Researcher: The surface our minibinder covers is mostly helical, with aromatic and aliphatic side chains set among lysines and arginines. It belongs to a sunflower reverse transcriptase zinc-binding domain-containing protein.

The target sequence is MFVWRAIEEKIASAVALRNRGINSLDTVCKTCGAAEESAAHILLRCNFAERTWELVTNWLKIPMVNVEGSLTDLLVETSEVQRSKGVRKAIYAVIIQTIWILWKTRNEKVFKGRQGKVQTVIEEIKEASYLGVKLRSKHGSLTRQEWWDFNVMF

The starting binder is MKSKFERERLEAKKKYNEYLKKPRKEMREFLYLAYKQEAPGLSEEEIKKLIEEEVKAFMSLFDELGDF

Computed backbone of the complex, before any changes:
Amino acid sequence: MFVWRAIEEKIASAVALRNRGINSLDTVCKTCGAAEESAAHILLRCNFAERTWELVTNWLKIPMVNVEGSLTDLLVETSEVQRSKGVRKAIYAVIIQTIWILWKTRNEKVFKGRQGKVQTVIEEIKEASYLGVKLRSKHGSLTRQEWWDFNVMF
Amino acid sequence: MKSKFERERLEAKKKYNEYLKKPRKEMREFLYLAYKQEAPGLSEEEIKKLIEEEVKAFMSLFDELGDF
Repeated sequence: MFVWRAIEEKIASAVALRNRGINSLDTVCKTCGAAEESAAHILLRCNFAERTWELVTNWLKIPMVNVEGSLTDLLVETSEVQRSKGVRKAIYAVIIQTIWILWKTRNEKVFKGRQGKVQTVIEEIKEASYLGVKLRSKHGSLTRQEWWDFNVMF
Repeated sequence: MKSKFERERLEAKKKYNEYLKKPRKEMREFLYLAYKQEAPGLSEEEIKKLIEEEVKAFMSLFDELGDF
């Protein structure tokens, strides 16, 4: 819980830098141009993020995330998913990995001029989260196929 | 002496840590460029401190997962 608030406050978005007293910044999102660039915008509301979450939530077989909320709201929604404790932890691991990869992808666009592709991002999320869960898993037989289908029993 | 389960877990840990090396390095580079571009009045030491705090915050999300 506290870590999620720290992330919202510390991500170097244009809004976060302005809130730290850096007042000459253009706060408009460098990815979409349509709204102020906050952590929640970069990670939830931007069109690229929203499309990524659609693919992720479809894969996880859960309802679409509330893109109008905060990152803290996302954490609460995850903890309330009506699945077993082990599956809820797996879903949370994917959500963390998605947030991290969305932030990395925004930085690649802003600083390297590389436009990410949502389908490439979903494959990176699946691979990285598979490794993250497998290294922490008591269930030694988790296969890539089970993970890619999100047909897991924890 | 390690079970098949433990060997697979250790292999996944090695692969995940290797995966993280390049993105973590690029993350620091991107943050530095962002601070230089958007906050040119900050000193190099202030920027380094802010970068490490931000990287630490992201990485600590994974520490909360525990074992499955």

Modeller: All structures and binding effects here are computed estimates, untested by experiment. Each mutant is compared with the parent, the best design so far.

Researcher: Binder A34, in the first helix, rests against target F111. Where does A34Q stand relative to the parent?

Modeller: Ahead in predicted binding, so it becomes the parent. Glutamine keeps the F111 contact, reaches target A12 and L17, and hydrogen-bonds to target R106 and the A12 backbone. Its length and amide probably engage polar partners that alanine cannot.

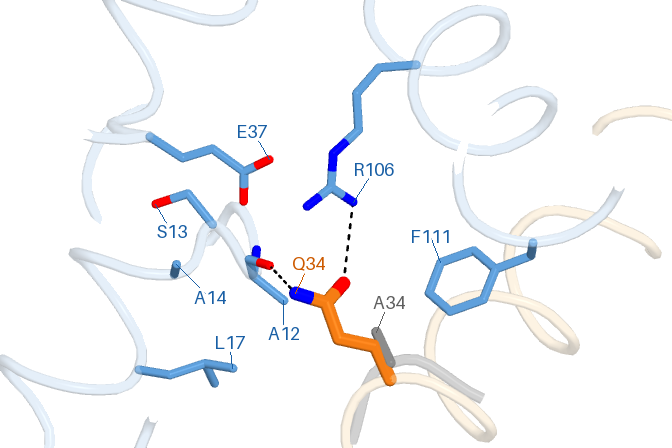
A34Q near target A12, L17, R106 and F111, with the old side chain gray, the new one orange and target residues blue. In every panel, a dashed line is a polar contact in that particular model; the text goes by what most predictions agree on, which may be fewer bonds.

Researcher: Binder R9 hydrogen-bonds to target L135's backbone, E54 to target W103 and A12's backbone, and E64 to target Y92. Is the R9G, E54M, E64I mutant worse at binding?

Modeller: Yes, it is predicted to be worse. The binder shifts: G9 has no steady partner, M54 meets target L17 and R18, and I64 meets target I7. Losing three hydrogen-bonding side chains may be the cost.

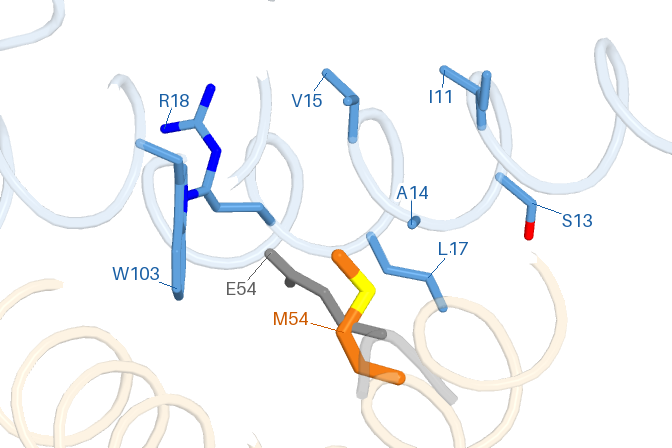
E54M with target I11, L17, R18 and W103.

Researcher: Binder E8 and E53 form salt bridges with target K134 and K10, while E29 has no steady contact. Do E8V, E29A and E53D together weaken or strengthen the association?

Modeller: They weaken it greatly in the model. V8 lies against target G140, A29 remains free, and the shorter D53 hardly reaches K10. Both salt bridges go, which may contribute.

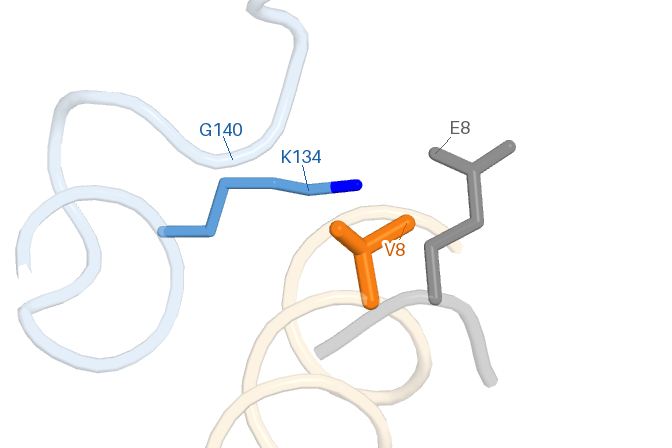
E8V with target K134 and G140.

Researcher: Binder K13 grazes target L135, Y16 hydrogen-bonds to target Q97 and covers A128, L131, G132 and L135, and Q34 makes the contacts you described. Which binds more strongly, the K13R, Y16V, Q34L mutant or the parent?

Modeller: The parent, by a wide predicted margin. The mutant has no reliable placement. Removing a broad ring and two polar side-chain groups could matter, but no new contacts can be read.

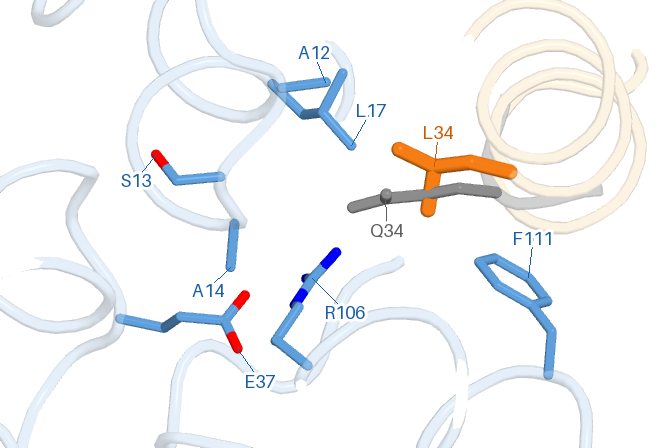
Q34L with target A12, L17, R106 and F111.

Researcher: Next, Y16F, L61Y and F62L. Besides Y16's contacts, binder L61 touches target V3, W4, I7 and I96, and F62 touches target I96, Q97 and W100. Where does this mutant stand?

Modeller: Far behind, by prediction. F16 keeps L131 and L135 but lacks the hydroxyl for Q97, which bonds to Y61 instead. L62 only brushes target R136. Together they seem to fit this largely hydrophobic patch less well.

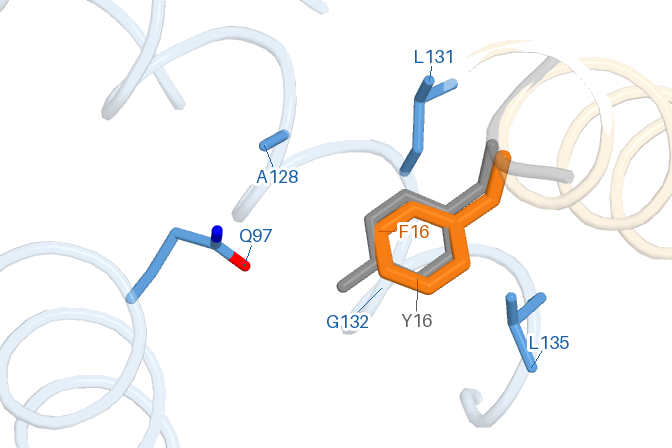
Y16F with target Q97, A128, L131 and L135.

Researcher: Binder E54, in the second helix, lies against target K10 and I11 and bonds to A12 and W103. Is E54K alone worse?

Modeller: Yes, computed binding is weaker. Lysine bonds to the backbone of target S13 and A16 instead, and binder Q34 loses target A12. A side chain unable to accept W103's hydrogen bond may unsettle this arrangement.

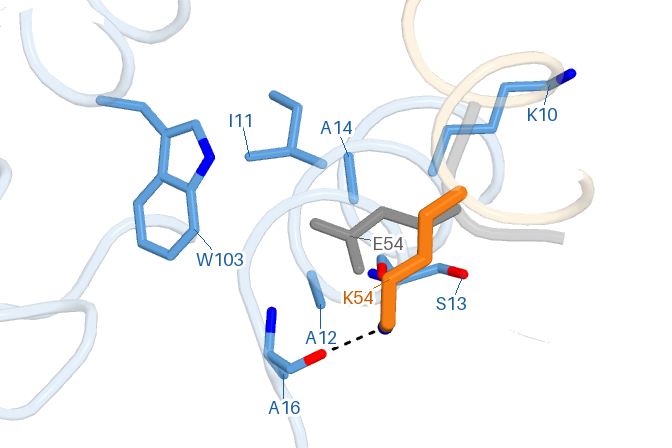
E54K with target K10, A12, S13, A16 and W103.

Researcher: Binder L31 grazes target A12 and W103, and L65, in the tail, packs against target Y92, A93, I96 and R136. Do L31F and L65R, with Y16I at the Q97 contact, weaken or strengthen binding?

Modeller: They are predicted to weaken it. The binder moves, leaving I16 on target R136, F31 on W103 and R65 on Y92 alone. Lost packing is a plausible cause, though no one substitution can be blamed.

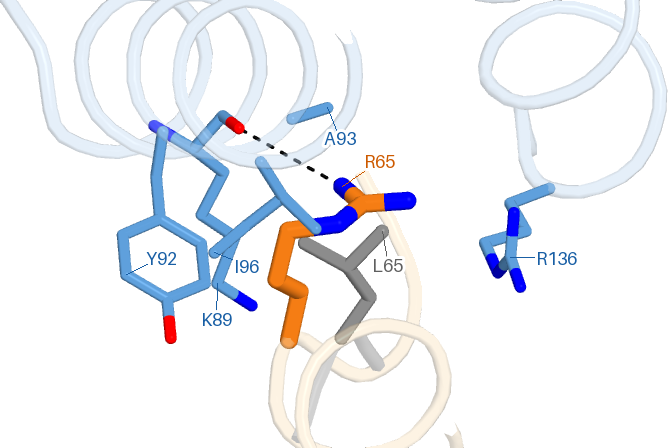
L65R with target Y92, A93, I96 and R136.

Researcher: Binder A12 touches target L131, K134 and L135, while E38 and E53 pair with target K30 and K10. How does the A12I, E38R, E53Q mutant rank against the parent?

Modeller: The parent is expected to bind far more strongly. I12 keeps the same neighbours, but Q53 scarcely meets K10. R38 pairs with target E37 while approaching the like-charged R106. Repulsion and the lost lysine pairings may outweigh that new bridge.

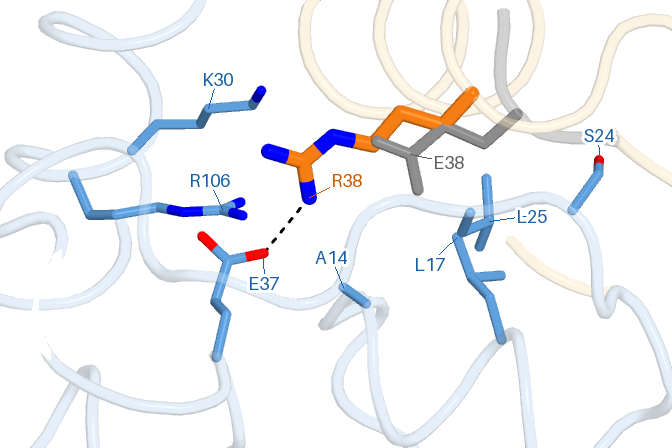
E38R with target L25, K30, E37 and R106.

Researcher: Back to binder E54, bonded to target A12 and W103. Where does E54Y stand?

Modeller: Behind, in the model. The ring lies against target I7, K10 and I11 without either hydrogen bond, and binder Q34 loses target A12 and L17. As with lysine, the disturbance seems to spread to a neighbour.

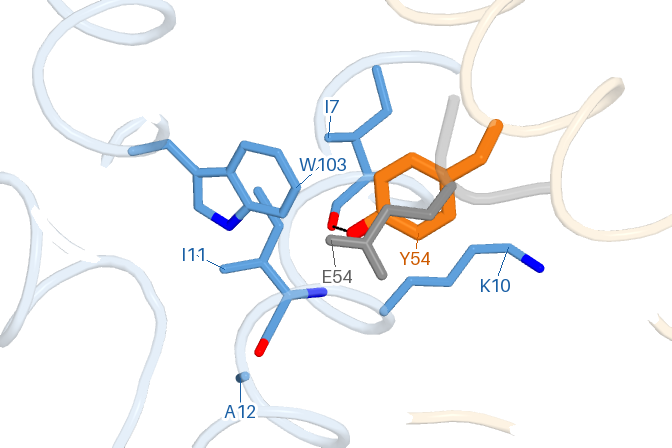
E54Y with target I7, K10, I11 and W103.

Researcher: Binder R9 both packs against target L135 and bonds to its backbone. Is R9Q worse?

Modeller: Yes, predicted binding falls. Q9 finds no lasting partner, binder F5 leaves target H139 and G140, and binder E8 loses target K134. Arginine's reach probably helps secure this end of the helix in the parent's orientation.

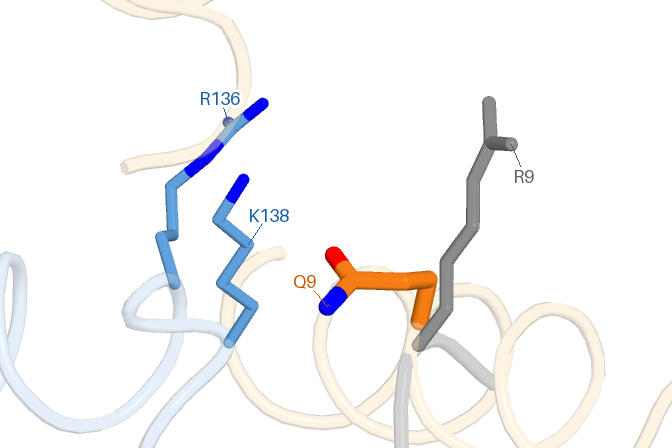
R9Q near target R136 and K138, with the old binder laid onto the new pose.

Researcher: Now E8N, E54K and L65D. Binder E8 pairs with target K134, E54 bonds to target A12 and W103, and L65 sits against target Y92, A93, I96 and R136. Does this weaken or strengthen the association?

Modeller: It strengthens it in the model, and this becomes the parent. The binder repositions: N8 is free, K54 touches target S24, and D65 skims target K89 and R136. Binder Y19 now hydrogen-bonds to target Q97. E54K alone was unfavorable, so the gain probably depends on its companions and the new orientation.

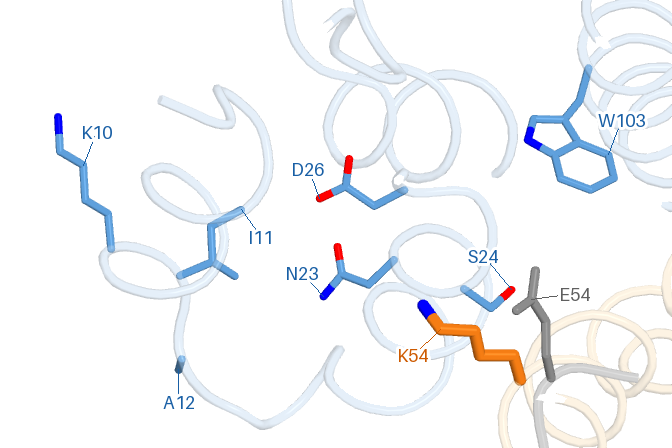
E54K with target A12, N23, S24, D26 and W103.

Researcher: Binder Y19 also bonds to target A128's backbone, P23 touches target W100, and F68 lies on target K89, A90 and V133. Which binds more strongly, the Y19W, P23L, F68I mutant or the parent?

Modeller: Neither; the predictions look equivalent, so the parent stays. W19 packs against Q97, W100 and A128, L23 keeps W100, and I68 moves to target G86, R136 and F154. New packing may offset the lost tyrosine bonds.

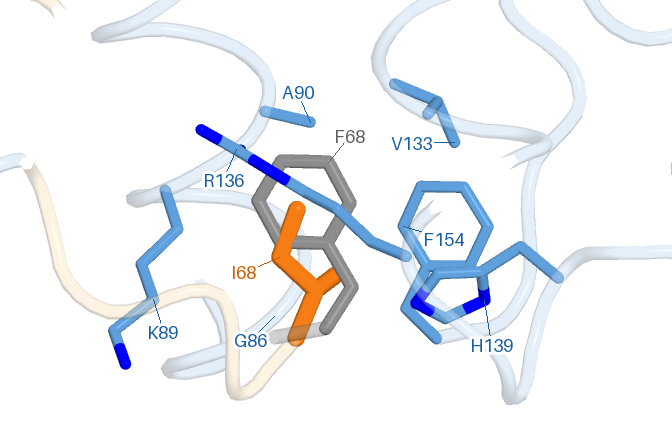
F68I with target G86, K89, R136 and F154.

Researcher: Binder N17 has no steady contact, Y19 bonds to target Q97 and A128, and F30 spans target W103, N107, E108, F111 and K112. Where does the N17K, Y19W, F30N mutant stand?

Modeller: Far behind in predicted binding. K17 stays free, W19 covers target A128, L131 and G132, and N30 keeps only W103 and N107. Since Y19W was tolerated in another combination, the smaller residue at 30 is the likelier suspect.

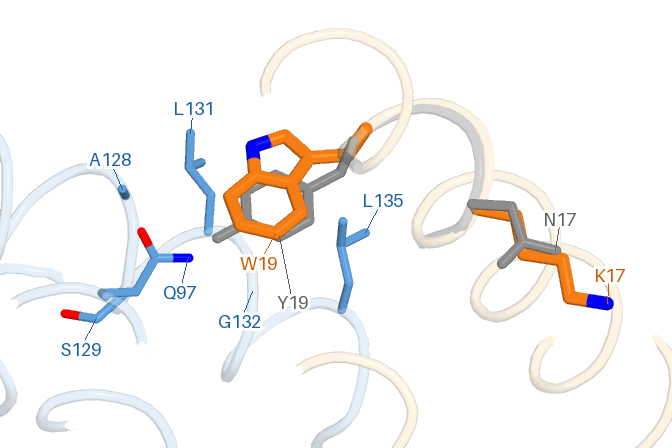
Y19W and N17K with target Q97, A128, L131 and G132.

Researcher: Binder A12 and Q37 lightly touch target L135 and F111, respectively. Is a mutant with A12N and Q37N worse, if F30N also replaces that broadly packed ring?

Modeller: Yes, far worse by prediction. The binder shifts, with N12 on L135, N37 on F111 and N30 on target N107 alone. Suspicion again falls on the missing ring.

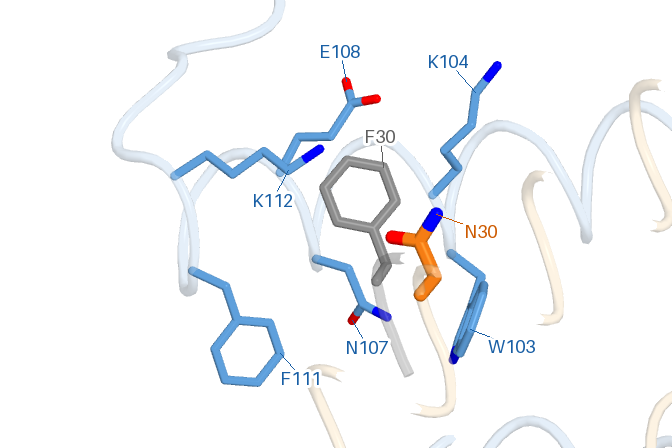
F30N with target W103, N107, F111 and K112.

Researcher: Take F30N by itself, changing the ring between target W103 and F111. Does it weaken or strengthen binding?

Modeller: It weakens predicted binding sharply, leaving no dependable bound structure. This substitution alone suffices, presumably because a small polar amide cannot replace phenylalanine's packing against those aromatic residues.

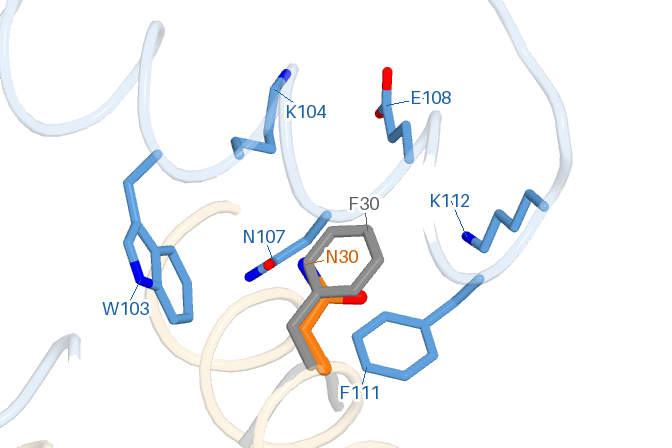
F30N with target W103, N107, E108 and F111.

Researcher: Binder L33 touches target F111, E53 now has no steady partner, and D63 grazes target R136. How does the L33V, E53K, D63Y mutant rank?

Modeller: The parent is predicted to bind much more strongly, and the mutant cannot be placed reliably. Valine is shorter and less suited to a helix than leucine, but the few contacts at stake don't explain so large a loss.

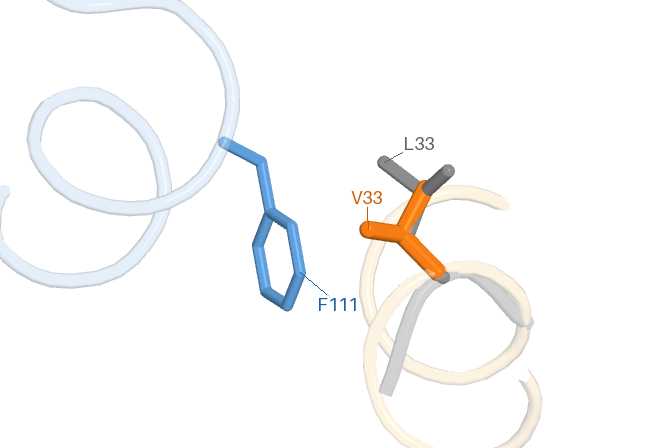
L33V with target F111, the mutant laid onto the earlier design's pose.

Researcher: Consider F30N, Q37N and F68I. Binder F30 and Q37 meet target F111, and F68 meets target K89, A90 and V133. Where does this combination stand?

Modeller: Far behind in the predictions, again without a trustworthy placement. F30N could account for that, and its companions apparently offer no rescue.

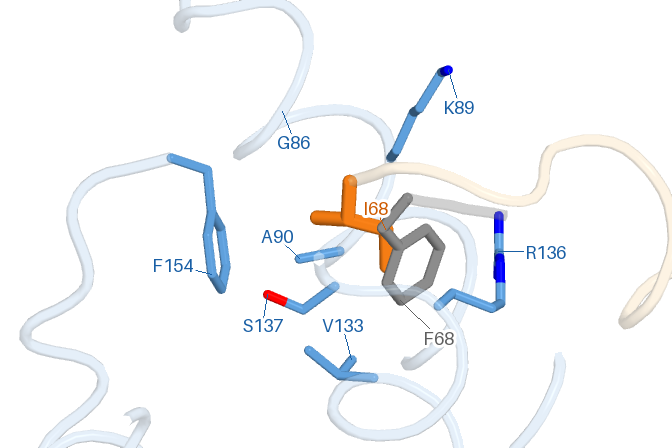
F68I with target K89, A90, V133 and R136.

Researcher: Binder D65 only skims target K89 and R136. Is D65I worse?

Modeller: Yes, much worse in the model. Isoleucine packs against target Y92, A93 and R136, but the binder shifts and its F30 loses target F111. Aspartate may suit the positive surroundings, while added packing here may pull the binder away from a more valuable contact.

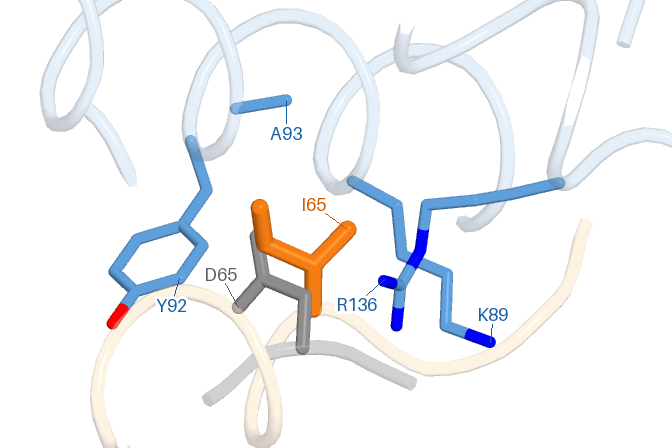
D65I with target K89, Y92, A93 and R136.

Researcher: Binder F30 covers the patch around target F111, E38 touches target V28, and D63 grazes target R136. Do F30Y, E38T and D63T weaken or strengthen the association?

Modeller: They are expected to weaken it. Y30 keeps target W103 and gains K104 but loses F111. T38 barely reaches target K30, and T63 is free. The hydroxyl may displace the ring, though two acidic groups disappear too.

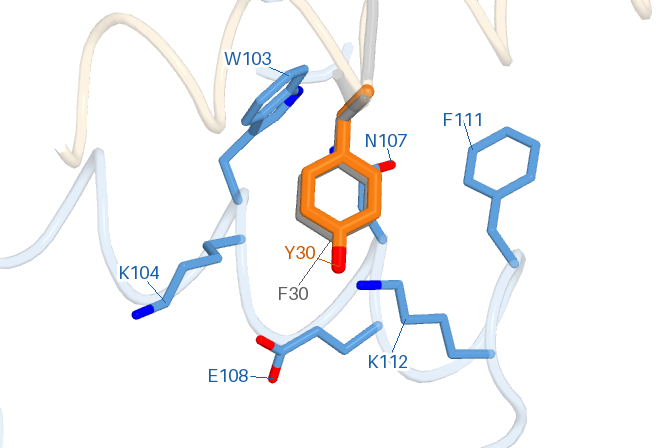
F30Y with target W103, K104, N107 and F111.

Researcher: Which design is best overall?

Modeller: The one carrying A34Q, E8N, E54K and L65D. It has a confidently modelled interface and far better predicted binding than the start.

Its sequence is MKSKFERNRLEAKKKYNEYLKKPRKEMREFLYLQYKQEAPGLSEEEIKKLIEEKVKAFMSLFDEDGDF

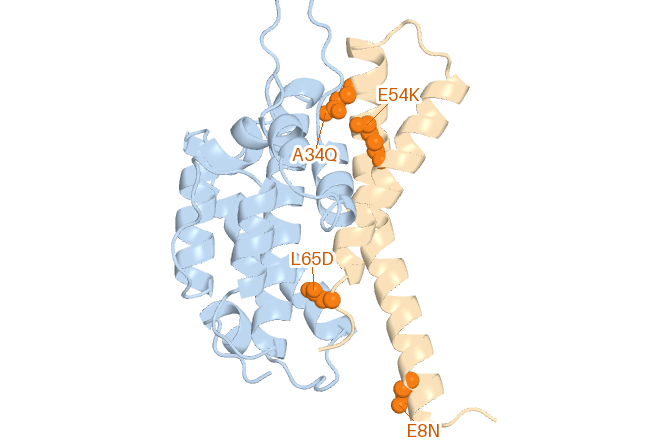
The final complex, with the target pale blue, the binder pale orange and side chains that differ from the start as orange spheres.

Researcher: What does this target want from a binder?

Modeller: The predictions favor phenylalanine at binder position 30, against target W103 and F111. Beside it they favor glutamine at 34, which in the final model touches F111 and hydrogen-bonds to target N107. Binder Y16 and Y19 cover the area around target G132 and L135, with Y19 bonding to Q97. Hydrophobic M27, F58, L61 and F62 on the binder cover target I96, W100 and W103 between them, though none is tested singly. In the tail, aspartate is favored over isoleucine at 65, near target K89 and R136.

The predictions argue against a small polar residue at 30 and against adding packing that displaces it. They also caution against judging a substitution outside its context, since lysine at 54 is unfavorable alone yet belongs to the best design.